# Designing a nanobody against a head-tail adaptor protein

The target was the head-tail adaptor protein from Robiginitomaculaceae.

Target sequence: MIGRMRARVGLYSPETIADDLGGTITSWTFRHAIWAAIKPKAISETRENGRLSVTQTYLVVIRYTSRFPERARLVWNGRILRVVAASDPDTRGERLHLICEEESQ

Starting nanobody, numbered sequentially along its chain: QVQLVESGGGSVQAGGSLRLSCVASGDTSIIKLVGWFRQAPGKEREGVAALIPGRNMVYYADSVKGRFTVSLDNAKNTVYLQMNSLKPEDTALYYCAAAGGIGWEDDLEKGMDYWGQGTQVTVSA

Structure prediction before any mutation:
Amino acid sequence: MIGRMRARVGLYSPETIADDLGGTITSWTFRHAIWAAIKPKAISETRENGRLSVTQTYLVVIRYTSRFPERARLVWNGRILRVVAASDPDTRGERLHLICEEESQ
Amino acid sequence: QVQLVESGGGSVQAGGSLRLSCVASGDTSIIKLVGWFRQAPGKEREGVAALIPGRNMVYYADSVKGRFTVSLDNAKNTVYLQMNSLKPEDTALYYCAAAGGIGWEDDLEKGMDYWGQGTQVTVSA
């Protein structure tokens, strides 16, 4: 896994800005690019109101950082991935494992 | 094929504002990324701002953050660059560009497939 961090991903995180009418607007702003290893995982099926929805899940592995945003989107190879969870599964502080779901186009 | 036409350039005093427009025509459904670039005299062209249509996902160069805003009007196939608090260092030929794929953020220029001819912005002290 580590020797295959050959994917370049763009990291986006949200900013919330008050509008002139007392509401708010959320904008996803690019922060920087990172190197990652990416592995497609399970396809998730969800039924809602009789409709079937299919979501591709990816495991994205990056170098460990304590400053990874709480809410994040990644852009990779023309895909937009929503980060669902981030963990350090072996607690070594070397890698951060991101569970991501592809956003539908 | 996609055609891009910029407008809205001109001369302003430092501290002023301008709004650039870029109208896209042709097969605009293939556009996945749009952006603004600029080239000052004697300097290399640099990325200024970019937008992934339909996702509210944006990029800004550090030198323009907080002063420039990129936006899209889908009904008019038009991308805007609102430039506020302009400085003489913003003087440049501004280009609109678009891509059929989401390019790498480190080299936004190489990812662009279509380019406009540019519009001049001049900011006097």
């Amino acid at each position: 896994m580590i020797g295959r961090m050959r994917a370049r991903v763009g990291l986006y995180s949200p900013e919330t800005i008050a509008d002139d009418l007392g509401g708010t607007i959320t904008s996803w702003t690019f922060r920087h690019a990172i190197w990652a290893a990416i592995k497609p995982k399970a396809i998730s099926e969800t039924r809602e109101n009789g409709r079937l929805s299919v979501t591709q899940t990816y495991l994205v592995v990056i170098r460990y950082t304590s400053r990874f945003p709480e809410r994040a989107r990644l852009v990779w190879n023309g895909r937009i991935l929503r980060v669902v969870a981030a963990s350090d599964p072996d607690t070594r502080g070397e890698r951060l494992h991101l569970i991501c779901e592809e956003e539908s186009q | 094929q996609v055609q891009l036409v910029e407008s809205g350039g001109g001369s302003v005093q430092a501290g002023g504002s301008l709004r650039l427009s870029c109208v896209a025509s042709g097969d605009t459904s293939i556009i996945k990324l749009v952006g603004w670039f600029r080239q000052a005299p004697g300097k290399e062209r640099e990325g200024v701002a970019a937008l992934i249509p339909g996702r509210n996902m944006v990029y800004y160069a550090d030198s323009v953050k907080g002063r420039f805003t990129v936006s899209l009007d889908n009904a008019k196939n038009t991308v805007y660059l609102q430039m506020n608090s302009l400085k003489p260092e913003d003087t440049a030929l501004y280009y609109c560009a678009a891509a059929g794929g989401i390019g790498w953020e480190d080299d936004l220029e190489k990812g662009m497939d279509y380019w406009g001819q540019g519009t001049q912005v001049t900011v006097s002290a």

All structures here are computer models, and every binding outcome is a prediction drawn from them rather than a measurement.

## The CDR2 strand and the contact at target R8

The first variant, N56H in the binder's CDR2, left predicted binding essentially unchanged. N56 had hydrogen-bonded to the backbone of target T26, packed against S27 and paired backbone to backbone with W28. Histidine kept only the backbone pairing, which suggests that the other contacts were dispensable. The starting design remained the incumbent, the best design so far.

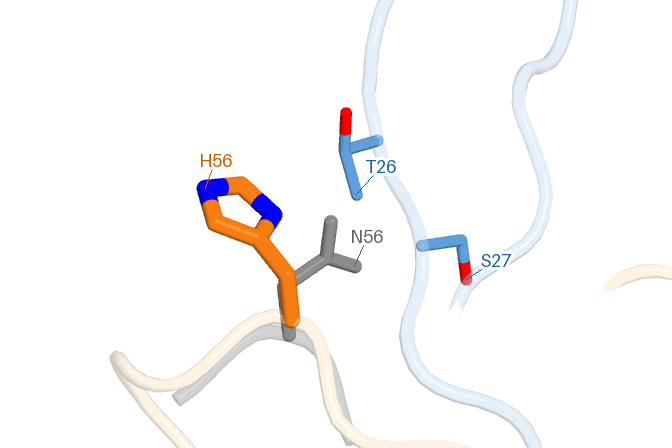
Binder N56H beside target T26 and S27, with the old side chain gray, the new one orange and target residues blue. Only one of the repeated predictions is pictured each time, with dashes for its possible hydrogen bonds; the text counts only contacts that most of the models share.

Together, M57W and V58Y were predicted to weaken binding severely. Binder M57 had nestled against target Y12, W28, R73 and I80, while V58 paired with the backbones of W28 and F30 and touched T29. The variant could not be placed reliably on the target. Large rings may have crowded this strand pairing, though neither change was tested alone.

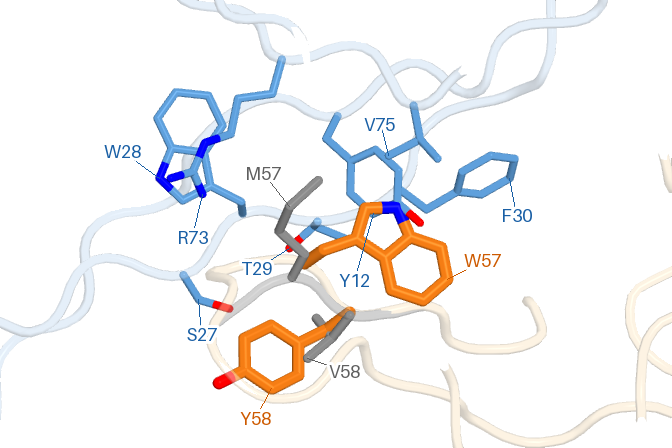
M57W and V58Y overlaid on the incumbent's pose, near target Y12, W28, T29 and F30.

With M57Y and V58H, predicted affinity also decreased sharply, and no dependable complex emerged. Flexible methionine can mold itself to an irregular surface such as the one around target W28 and I80, whereas tyrosine is rigid. The loss could equally have come from replacing binder V58.

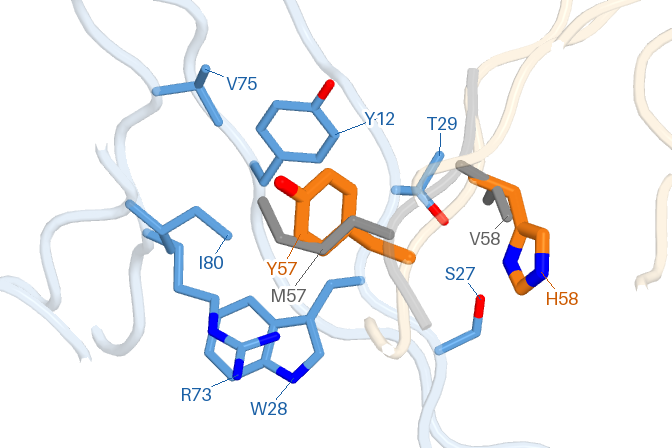
M57Y and V58H overlaid on the incumbent's pose, near target Y12, W28, T29 and I80.

In CDR3, D106W was predicted to diminish binding greatly. Binder D106 had formed a salt bridge with target R8. Tryptophan removed the charge and added considerable bulk, but with the binder's placement uncertain, the model could not show which mattered.

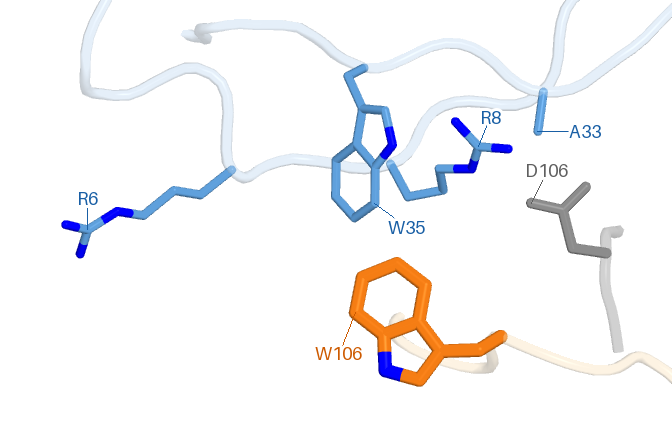
D106W overlaid on the incumbent's pose, near target R6, R8, A33 and W35.

V58Q alone was predicted to weaken binding drastically, leaving no well-defined pose. Valine branches at its beta carbon and favors an extended backbone. Glutamine lacks that branch and is polar, so it may have supported the pairing with target W28 and F30 less well.

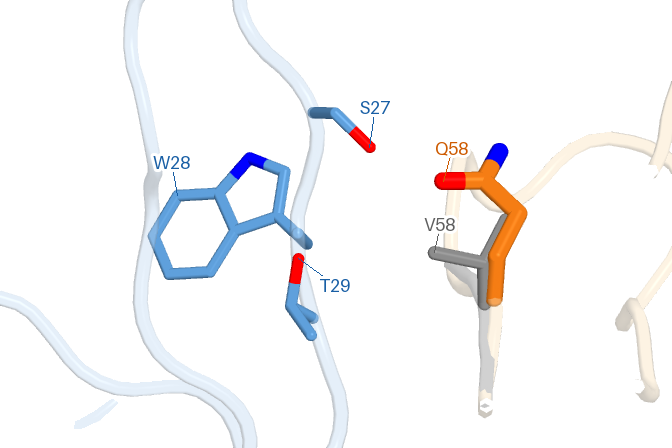
V58Q overlaid on the incumbent's pose, beside target S27, W28 and T29.

Predicted affinity held about level with D106Q, and the incumbent stayed. Glutamine only grazed target R8, so the salt bridge appeared to be expendable. In hindsight, tryptophan's size or shape was a likelier problem than the missing charge.

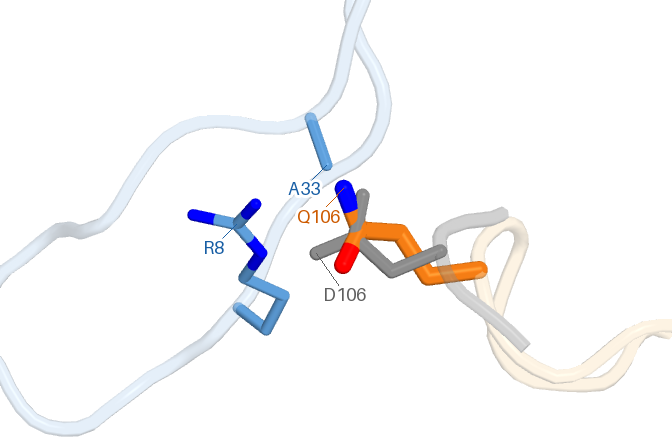
D106Q beside target R8 and A33.

Combining M57K with V58S greatly reduced predicted binding, and the model found no convincing arrangement. Lysine would bring a positive charge into a largely hydrophobic site near target R73, while serine would give up valine's branched hydrocarbon. Either could have been responsible.

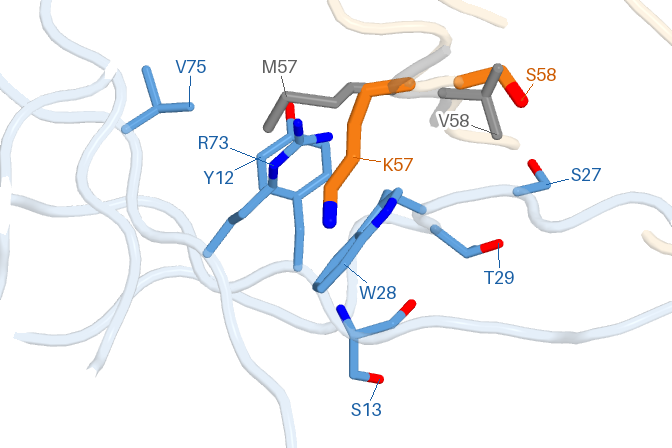
M57K and V58S overlaid on the incumbent's pose, near target Y12, W28, T29 and R73.

## The target's C-terminal end and neighboring strands

G54R, in CDR2, was predicted to boost binding. Binder G54 had made no consistent contact, but arginine's long, polar side chain reached the end of the target chain. It hydrogen-bonded to S104 and the backbone of Q105, and also lay against Q105.

Nearby, binder R55 lost its backbone hydrogen bond to target R73, traded its salt bridge with E103 for packing, and gained a hydrogen bond to S104. Binder I102 also came to rest on target Q105. The broader hold on the tail plausibly outweighed the losses, and this variant became the incumbent.

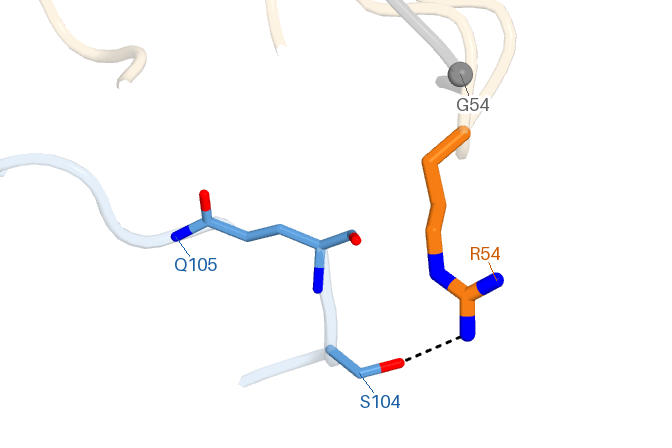
G54R beside target S104 and Q105.

G103L, in CDR3, was predicted to diminish binding steeply. Binder G103 had only brushed target G78, and the leucine variant had no trustworthy pose. Glycine fits tight spaces and permits unusual backbone angles, so leucine may have collided with the target or distorted the loop.

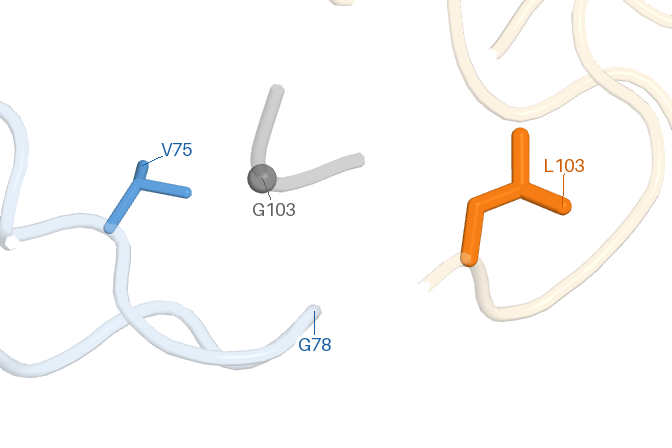
G103L overlaid on the incumbent's pose, near target V75 and G78.

Predicted affinity fell a long way with Y59I and E105Q together. Binder Y59 had rested on target F30, and binder E105 on V75. The variant gave up both an aromatic contact and a negative charge near target R8. It did not dock convincingly, and the effects could not be separated.

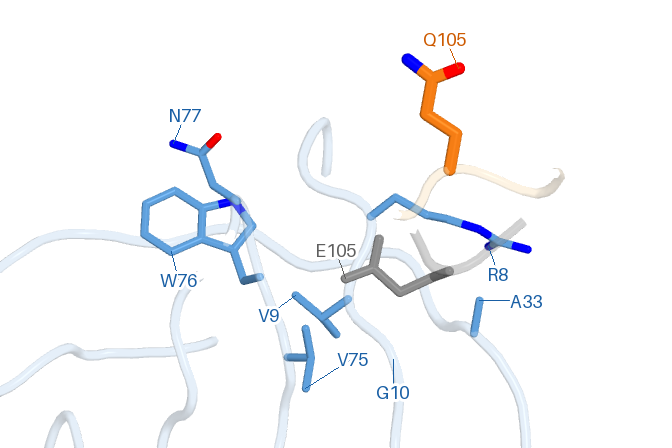
E105Q overlaid on the incumbent's pose, near target R8, A33 and V75.

N56L was predicted to weaken binding greatly, and the resulting pose was unreliable. Histidine had been tolerated here without the bond to target T26, so losing that bond was an insufficient explanation. The position may need a polar side chain, or the backbone shapes that asparagine and histidine adopt more readily than leucine.

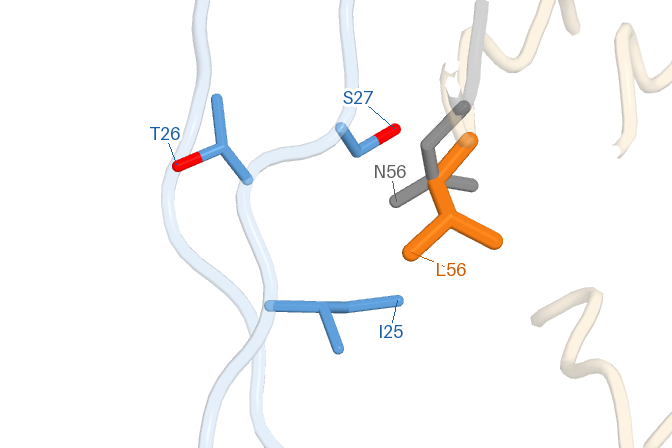
N56L near target I25, T26 and S27.

For R55Q with M57Y, predicted binding was much reduced, with no credible complex. Binder R55 had packed against target R73 and E103 and hydrogen-bonded to S104, although its charge sat close to the like charge of R73. Tyrosine at 57 had now appeared in another poor variant, casting suspicion on it without isolating its effect.

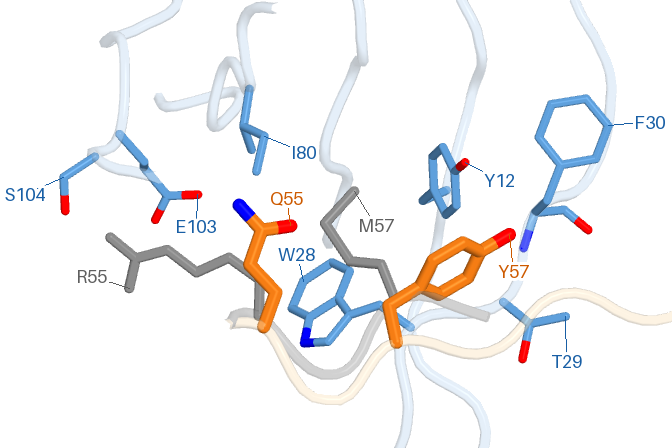
R55Q and M57Y overlaid on the incumbent's pose, near target Y12, W28, I80, E103 and S104.

## The CDR loops around target W28, R73 and R8

Predicted affinity increased with L33Q and V58I, and both were carried forward in a new incumbent. Binder position 33, in CDR1, had no steady target contact before or after. I58 kept the backbone pairing with target W28 and F30 but lost valine's contact with T29. Elsewhere, binder W104 gained packing against target R8, while R54 lost its hydrogen bond to S104.

Isoleucine is beta-branched and hydrophobic like valine, which may be why it was accommodated. The contacts did not clearly explain the gain, however, and neither change could be credited alone.

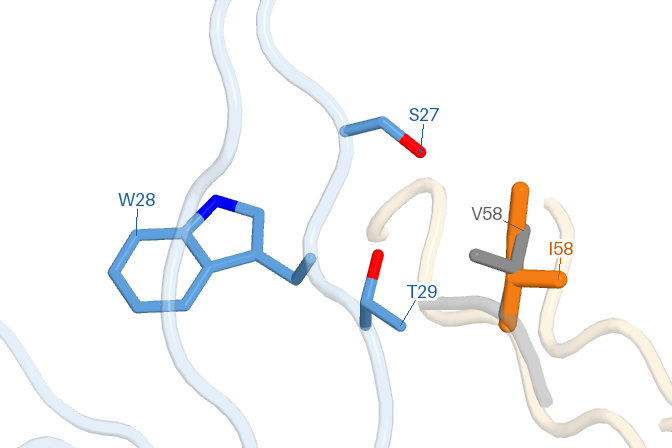
V58I beside target S27, W28 and T29.

R55Y was predicted to strengthen binding, and it too was retained. Binder R55 had hydrogen-bonded to target S104 and touched E103, but still placed a positive charge near R73. Tyrosine removed that repulsion, packed against R73, I80, E103 and S104, and kept the bond to the S104 backbone.

Binder R54 shifted as well, giving up its bond to the backbone of target Q105 to pack against S104 and hydrogen-bond with its side chain and backbone. A broad, neutral ring seemed to suit this mixture of charged and hydrophobic neighbors.

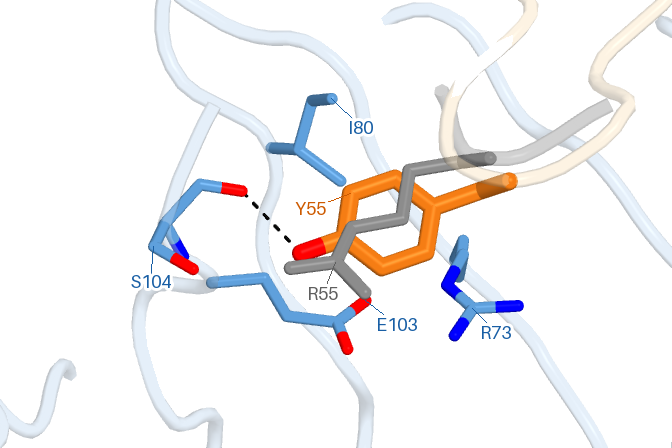
R55Y among target R73, I80, E103 and S104.

A99S with E105D made no appreciable difference to predicted binding and was not kept. Binder position 99 stayed out of steady contact. E105 had by now formed a salt bridge with target R8, which the shorter aspartate did not maintain. As with D106Q, a bridge to R8 seemed to contribute little, although the serine could have masked a cost.

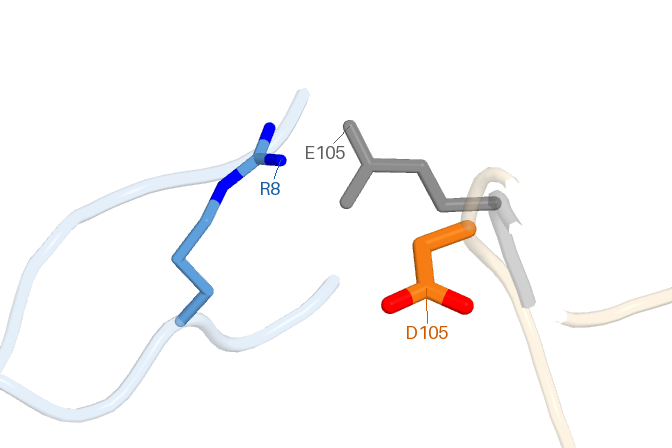
E105D near target R8.

Y55H was predicted to diminish binding, so the incumbent stood. Histidine kept the contact with target I80 and the bond to the S104 backbone, and gained a touch on Q105 and a backbone hydrogen bond to R73. However, it lost tyrosine's packing on R73, E103 and S104, and binder R54 also loosened its hold on S104. The smaller ring probably covered this surface less well.

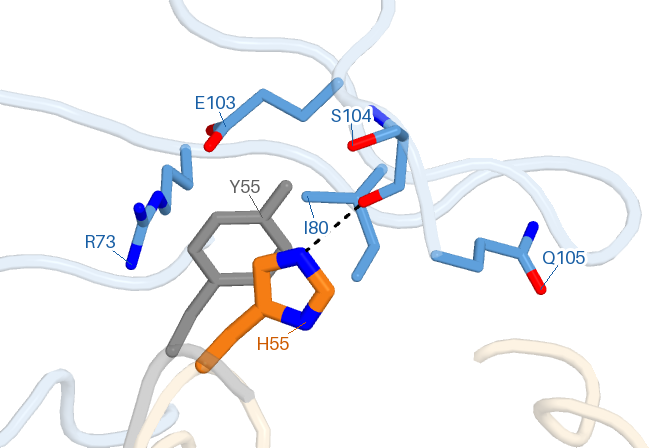
Y55H among target R73, I80, E103, S104 and Q105.

## What the target wants from a binder

The best design carried L33Q, G54R, R55Y and V58I. Its predicted binding was greatly improved over the start, and its interface was modeled with confidence.

Final sequence: QVQLVESGGGSVQAGGSLRLSCVASGDTSIIKQVGWFRQAPGKEREGVAALIPRYNMIYYADSVKGRFTVSLDNAKNTVYLQMNSLKPEDTALYYCAAAGGIGWEDDLEKGMDYWGQGTQVTVSA

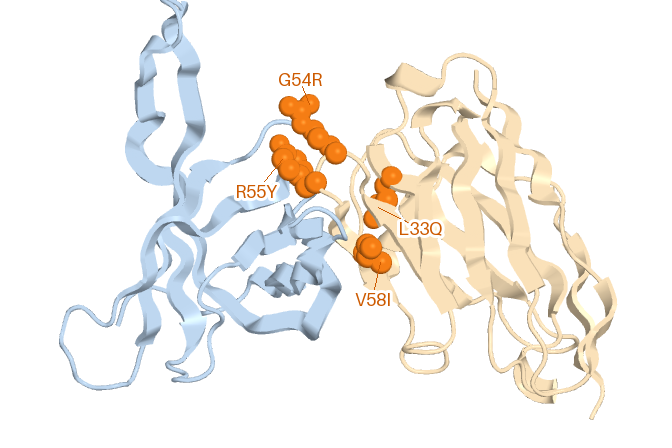
The whole final complex, with the target pale blue, the binder pale orange and side chains that differ from the start shown as orange spheres.

The predictions favored a CDR2 that paired its backbone with target W28 and F30. Along that strand they favored polar asparagine or histidine at binder 56 and a beta-branched hydrophobic residue at 58. M57, against target Y12, W28, R73 and I80, and Y59, against F30, looked worth preserving, although they were only ever replaced alongside other changes.

Toward the target's tail, the predictions favored arginine at binder 54 to reach S104 and Q105, and tyrosine at 55 to cover R73, I80 and E103. In CDR3, they favored keeping glycine at 103. Its neighbors, never varied, supplied hydrophobic packing: binder I102 on target V75, G78 and I80, and binder W104 across R8, V9, G10, F30, A33 and V75.

Salt bridges to target R8 appeared optional. The models argued against leucine at binder 56 or 103, glutamine at 58, tryptophan at 106 and histidine in place of Y55, and, less certainly, against aromatic or charged replacements for M57.